Side-chain changes in a nanobody against a bacterial nucleotidyl transferase domain

The surface covered by this nanobody brings together two distant parts of its target's sequence: a helix and loop near the N-terminus, and a strand and helix near the C-terminus. The target is a bacterial polymerase nucleotidyl transferase domain-containing protein.

Target sequence: MLDLRPKDLTLLHDLIARHLPPAVAVWAYGSRVNGDAHDGSDLDVVLRGPDLQALPTGVASRFREALTDSNLPIFVDVHDWALLPASFHPRILTRYEVVRPGLAEAVAA

Starting nanobody: ELQLVESGGGLVQAGGSLTVSCAASGRTSSIDAMAWSRQAPGKERELVAGINRGDFTKYADTVKGRFTISRDNAKNTLYLQMNSLKPEDTAMYYCAALLPENVVLHKYSLYWGQGTQVTVSG

Co-folded model of the target and the binder:
């Protein structure tokens, strides 16, 4: 489903575990999920905070910085779900991968 | 495999303090995040506090300012310091750990301890 090399997936999951609060869910969408990606394609990621509220200031930017400073060989385009235009949400909901569930959601299930 | 063992529960007076611990053994280097959850009789289980590898935390609104989650990586032990305890904090407290089982398939598993009882009187 998510079109990335296994070593890049391992690094991505490690970066998520180290740099995002545990309550934040991470979804991937776009060409790497739809089957339209090339080796140089960006990875589109949306972060979903508790109750789908905007993440605290600095959370997304620090995560972007961590990705940029890493050995991940592709650009990861990170958005906050709450800060996207509402018209964009249905596009993501059409096809996405849950990369990491939010801890509160995992515990409740 | 991963094992989680809670300890430190007990009876405490309202306004008092208590620390509960969770010792982890096995696949501890793979843990994405750890948490304390609680369940009172007749109520749904709720997340109390969580912590990830980078020490980012999350607290339930009902415990913010009173409870502190922490861990000792050398001992593979998770702690919950509970201050200013109230009767409504009475519950079974469970340790949980989230692990990635297969990063290619985005499969995560949630492991649970057996729980430790915290009872707040008064």
């Amino acid at each position: 489903m998510l079109d990335l090399r296994p070593k890049d997936l391992t690094l991505l999951h490690d970066l998520i575990a180290r740099h995002l609060p545990p309550a934040v869910a991470v979804w991937a969408y776009g060409s790497r999920v739809n089957g339209d990606a090339h080796d140089g394609s960006d990875l589109d990621v949306v972060l979903r905070g508790p109750d789908l509220q905007a993440l605290p200031t600095g959370v997304a930017s620090r995560f972007r910085e961590a990705l940029t400073d890493s050995n991940l060989p592709i650009f990861v385009d990170v958005h906050d779900w709450a800060l996207l235009p509402a018209s964009f949400h249905p596009r993501i909901l059409t096809r996405y991968e849950v990369v990491r569930p939010g801890l509160a959601e995992a515990v409740a299930a | 495999e991963l094992q989680l063992v809670e300890s430190g529960g007990g009876l405490v007076q309202a306004g008092g303090s208590l620390t509960v611990s969770c010792a982890a053994s096995g696949r501890t280097s793979s843990i994405d995040a750890m948490a304390w959850s609680r369940q009172a009789p007749g109520k749904e289980r709720e997340l109390v506090a969580g912590i990830n590898r980078g020490d980012f935390t999350k607290y339930a609104d009902t415990v913010k300012g009173r409870f502190t989650i922490s861990r000792d990586n050398a001992k593979n032990t998770l702690y919950l310091q509970m201050n200013s305890l109230k009767p409504e904090d009475t519950a079974m407290y469970y340790c949980a750990a989230l692990l990635p089982e297969n990063v290619v398939l985005h499969k995560y598993s949630l492991y649970w301890g057996q729980g430790t009882q915290v009872t707040v009187s008064g």

Residues are numbered sequentially along each chain, not by an antibody scheme. Every structure and outcome here reflects a computational prediction, with nothing measured in a lab. Each mutant was built from the best design so far and compared with it.

The first change was Tyr108→Arg in the binder's CDR3 loop. The tyrosine hydrogen-bonded to target His13 and lay against His13, Arg100 and Pro101. The result was a large predicted loss, with no reliable placement of the nanobody. Arginine probably fitted poorly because it removed the ring and brought positive charge beside target Arg100.

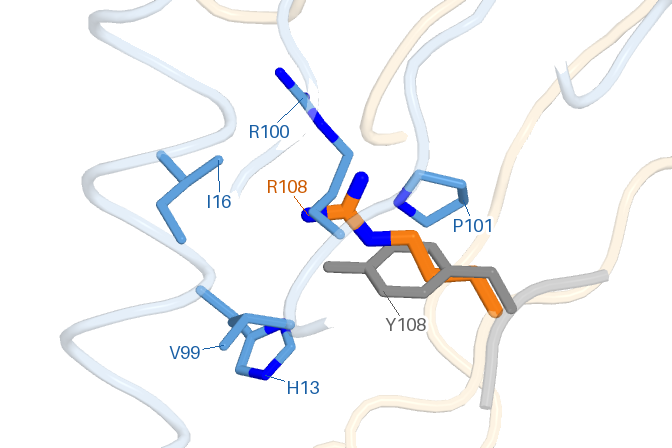
Tyr108→Arg overlaid on the earlier pose near target His13, Arg100 and Pro101, with the old side chain gray, the new one orange and target residues blue. Dashes in these pictures mark polar contacts in a single prediction; a bond that most other predictions lack is treated as absent in the text.

Next came Met34→Leu in CDR1 with Phe56→Asn in CDR2. Met34 only grazed target Leu103, while Phe56 covered target His19, Leu20 and Pro21. The prediction was essentially unchanged, and the pair was not kept. Leu34 remained peripheral and Asn56 touched only Pro21, suggesting that the ring's wider coverage was dispensable.

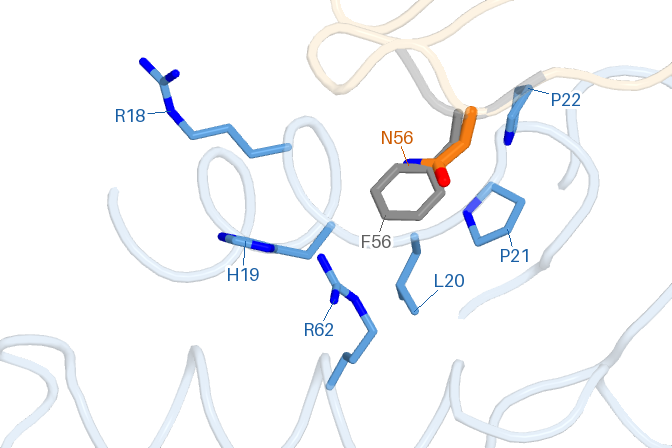
Phe56→Asn beside target His19, Leu20 and Pro21.

Another mutant combined Arg53→Tyr and Val103→Tyr. Arg53 formed a salt bridge with target Asp14, a backbone hydrogen bond with Ala17 and a contact with the like-charged Arg18. Val103 touched target Thr10 and His13, bonding to the latter through its backbone. This gave a predicted loss. The binding arrangement became uncertain, so the contacts could not show which tyrosine was responsible.

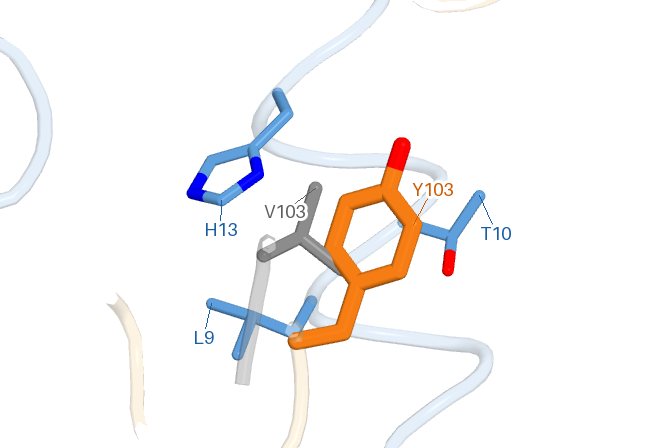
Val103→Tyr beside target Leu9, Thr10 and His13.

Asp32→Met replaced a CDR1 residue that rested on target Ala17 and formed a salt bridge with Arg100. A large predicted loss followed, leaving no dependable model of the complex. A longer, nonpolar side chain presumably deprived Arg100 of a polar partner.

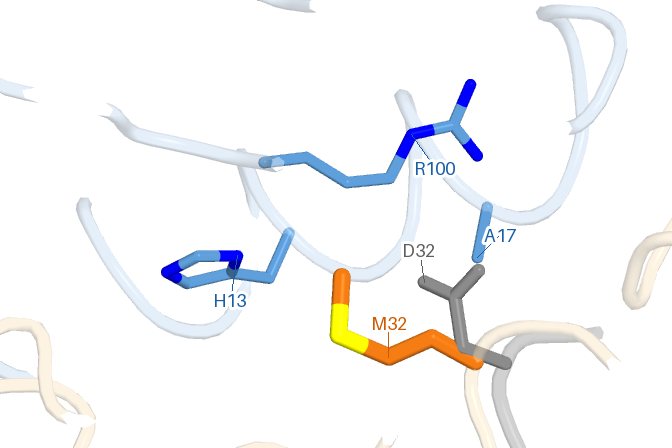
Asp32→Met near target His13, Ala17 and Arg100.

Leu98→Ile was paired with Tyr108→Arg, altering a contact with target Leu103 along with the ring beside His13, Arg100 and Pro101. The outcome was a predicted loss, though milder than with Arg108 alone. The nanobody again lacked a clear position. Arginine was the likely cause, and the milder result went unexplained.

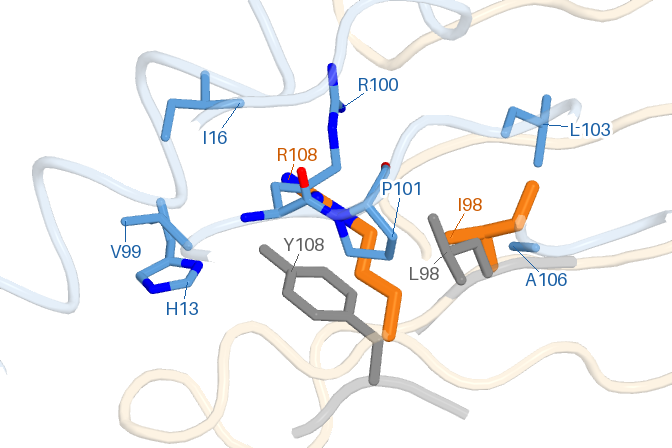
Leu98→Ile and Tyr108→Arg overlaid on the earlier pose near target His13, Arg100 and Leu103.

Gly54→Asp added a side chain where CDR2 just brushed target Ala17 and Arg18. The predicted loss was large, and the complex could not be modelled with confidence. Although Arg18 offered an opposite charge, the loop may have needed glycine's small size or backbone freedom at this helix end.

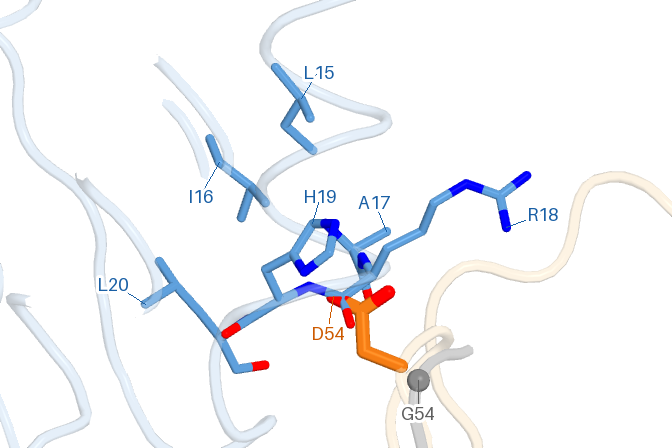
Gly54→Asp overlaid on the earlier pose near target Ala17 and Arg18.

Thr57→Leu changed a CDR2 residue in glancing contact with target Pro22. The prediction stayed about level, so threonine remained. Leucine also only skimmed Pro22, probably too far out to matter. Elsewhere, binder Val104 reached target Met1, while binder Val103 lost its backbone bond to His13.

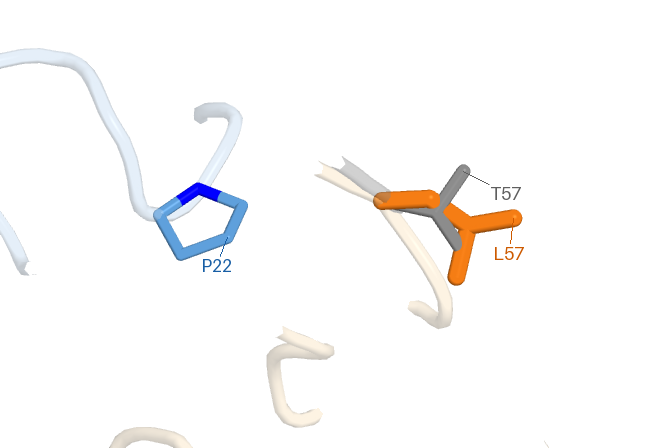
Thr57→Leu beside target Pro22.

Met34→Leu returned alongside Ala35→Asp. Ala35 sat against target Leu103, which Met34 scarcely reached. Together they produced a large predicted loss and no trustworthy arrangement. Leu34 had been tolerated in another pairing, so the likelier problem was a charge pressed against the target's leucine, although Asp35 was never tested alone.

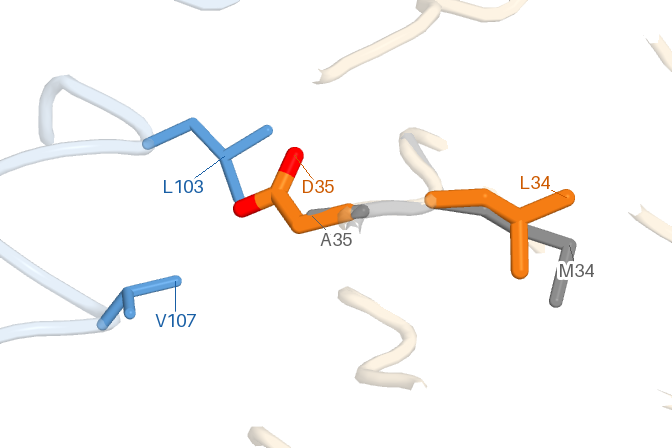
Met34→Leu and Ala35→Asp overlaid on the earlier pose near target Leu103 and Val107.

Pro100→Leu altered a CDR3 residue that had no consistent contact with the target. It brought a predicted gain and became the best design so far. Leu100 and binder His106 now both packed against target His13. Enclosing that ring apparently outweighed losing binder Val103's backbone bond to it and Val104's contact with target Leu9.

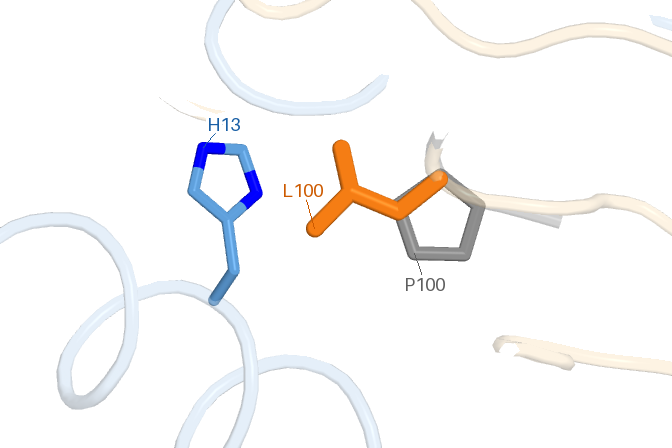
Pro100→Leu beside target His13.

With Leu100 in place, His106→Lys replaced a residue that hydrogen-bonded to target His13 and nestled among Leu2, His13 and Val99. This was a predicted loss. Lysine kept the Leu2 contact and formed a salt bridge with target Glu97, but left His13 and Val99. The new charge pair seemingly could not make up for them.

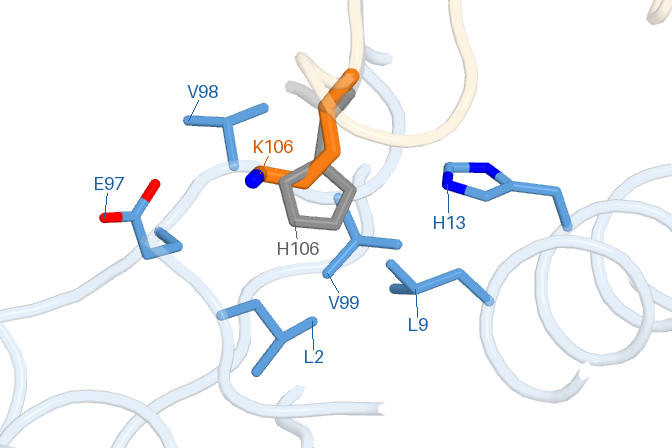
His106→Lys among target Leu2, His13, Glu97 and Val99.

Asp32→Phe and Leu110→Trp came together. Asp32 paired with target Arg100, and Leu110 lay on target Ala106 and Val107. The mutant registered a predicted loss. Phe32 touched His13 and Ala17, while Trp110 traded Val107 for Leu103 and hydrogen-bonded to Ala106's backbone. Losing the polar link to Arg100 plausibly contributed, but the two effects were not separated.

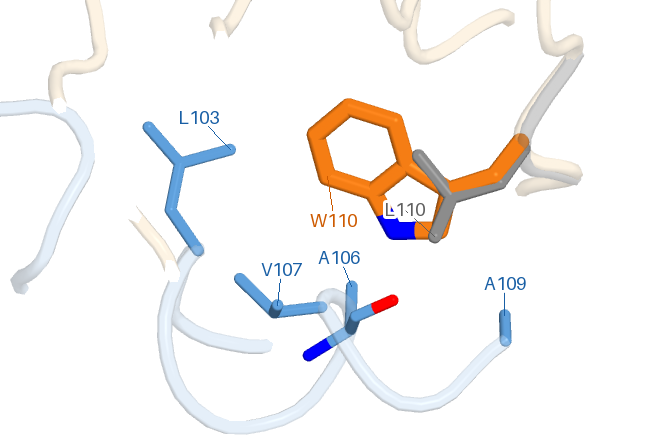
Leu110→Trp near target Leu103, Ala106 and Val107.

Asp32→Trp then changed only the aspartate, which touched target Ala17 and Arg100. Here the predicted loss was large. Tryptophan retained just Ala17, and a new bond from binder His106 to target Glu97 did not compensate. As with methionine and phenylalanine, hydrophobic bulk seemed a poor substitute for a polar contact with Arg100.

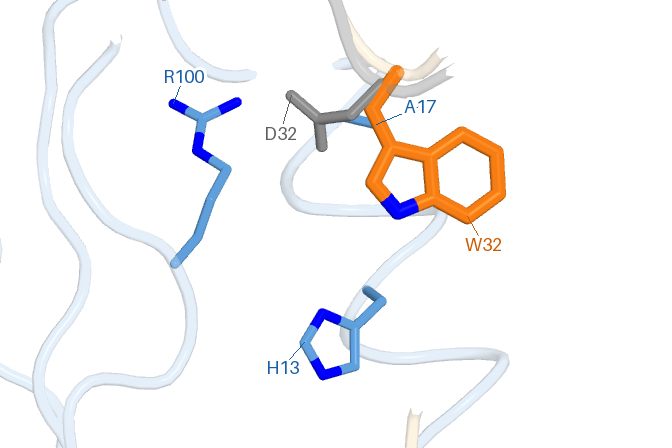
Asp32→Trp near target His13, Ala17 and Arg100.

Gly54→Glu with Tyr108→Arg revisited the glycine near target Ala17 and Arg18 and the tyrosine bonded to target His13. Another large predicted loss resulted, without a credible binding geometry. Either change could have been responsible, since an acid at 54 and arginine at 108 had each fared badly alone.

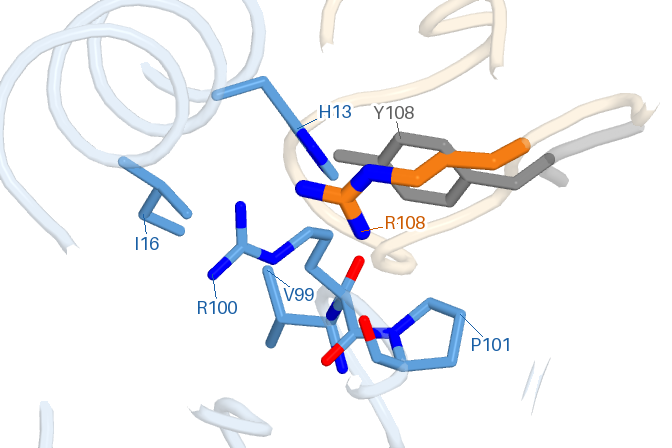
Tyr108→Arg overlaid on the earlier pose near target His13, Arg100 and Pro101.

Phe56→Tyr and Leu110→Tyr affected separate patches, with Phe56 on target His19 and Pro21 and Leu110 on target Ala106 and Val107. The pair yielded a predicted loss. Tyr56 held only Pro21, and Tyr110 lay against Pro101, Leu103 and Ala106. Binder Trp112 also left Val107. Uncovering that valine may have cost more than new contacts elsewhere repaid, though neither change was isolated.

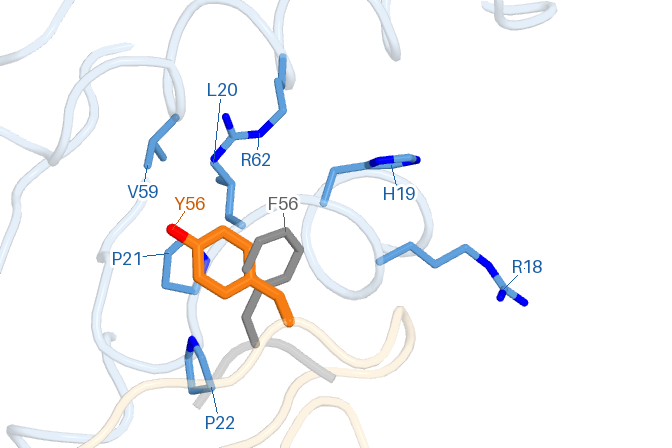
Phe56→Tyr beside target His19, Leu20 and Pro21.

Asn52→Ile replaced a CDR2 residue that touched target Pro22 and hydrogen-bonded to the backbone of Ala17 and Leu20. It led to a large predicted loss, and the nanobody's position became unreliable. Isoleucine's side chain cannot form hydrogen bonds, so the change probably removed an anchor at the end of the target helix.

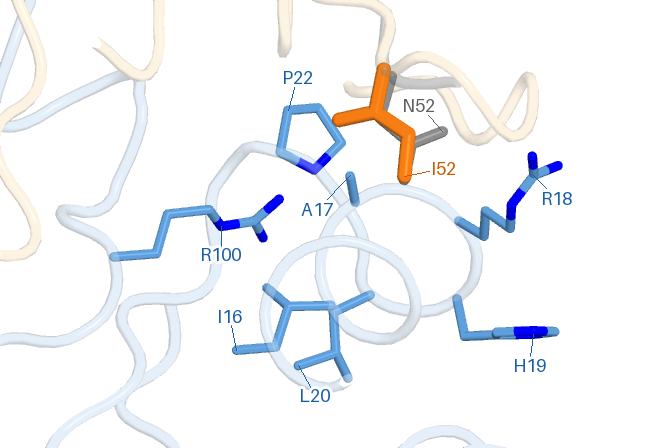
Asn52→Ile near target Ala17, Leu20 and Pro22.

Ala33→Ile enlarged a CDR1 residue that hardly reached target Pro22 and Leu103. A large predicted gain made this the best design so far. Isoleucine packed against Pro22, Arg100 and Leu103, and binder Leu98 picked up target Ala106. The branched side chain likely filled a gap between the target's two segments.

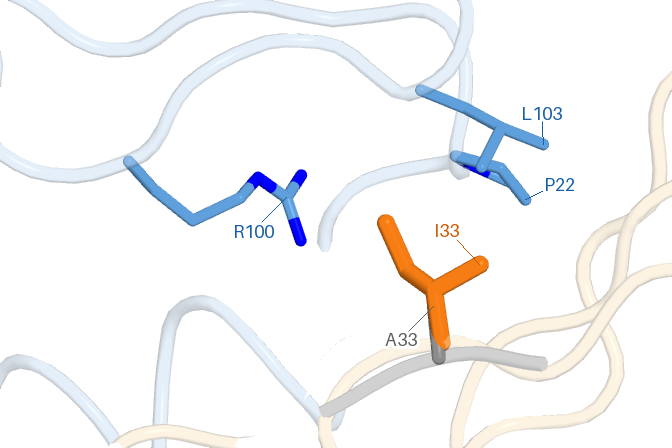
Ala33→Ile among target Pro22, Arg100 and Leu103.

On the design carrying Ile33 and Leu100, Asp32→Ser was combined with His106→Ser. Asp32 made the salt bridge to target Arg100, while His106 bonded to target His13 and touched Leu2 and Val99. The result was a predicted gain, and both changes were kept. Ser32 hydrogen-bonded to Arg100, and Ser106 preserved the His13 bond and the Val99 contact. Small polar groups apparently sufficed, though neither serine can be credited individually.

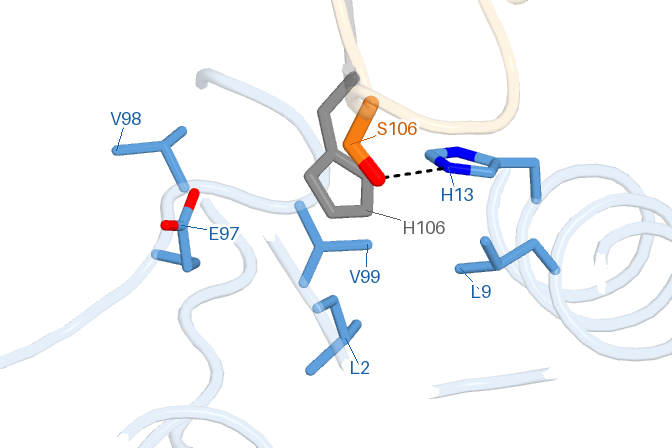
His106→Ser among target Leu2, His13 and Val99.

That mutant was the best overall, carrying Asp32→Ser, Ala33→Ile, Pro100→Leu and His106→Ser. It showed a large predicted gain over the start, with a confidently modelled interface.

Final nanobody: ELQLVESGGGLVQAGGSLTVSCAASGRTSSISIMAWSRQAPGKERELVAGINRGDFTKYADTVKGRFTISRDNAKNTLYLQMNSLKPEDTAMYYCAALLLENVVLSKYSLYWGQGTQVTVSG

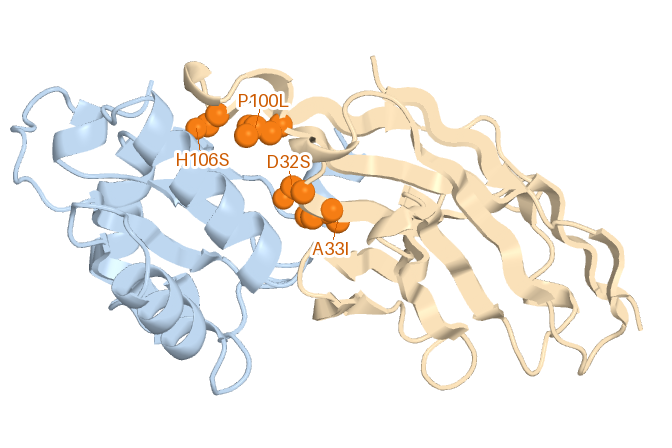
The final complex, with the target pale blue, the binder pale orange and side chains that differ from the start as orange spheres.

For this target, the predictions favored a binder that combined hydrophobic packing with a few well-placed hydrogen bonds. Isoleucine at binder position 33 bridged target Pro22 and Leu103, while leucine at 100 and tyrosine at 108 packed around target His13. Asparagine at 52 bonded to the target backbone. Position 32 suited a small polar partner for target Arg100, not necessarily a charged one, and position 106 suited a side chain able to hydrogen-bond to His13.

The predictions argued against hydrophobic bulk at binder position 32, isoleucine at 52, an acid in place of Gly54, lysine at 106 and arginine at 108. More tentatively, paired changes supported keeping position 35 small and nonpolar and keeping target Val107 covered by binder Leu110 and Trp112.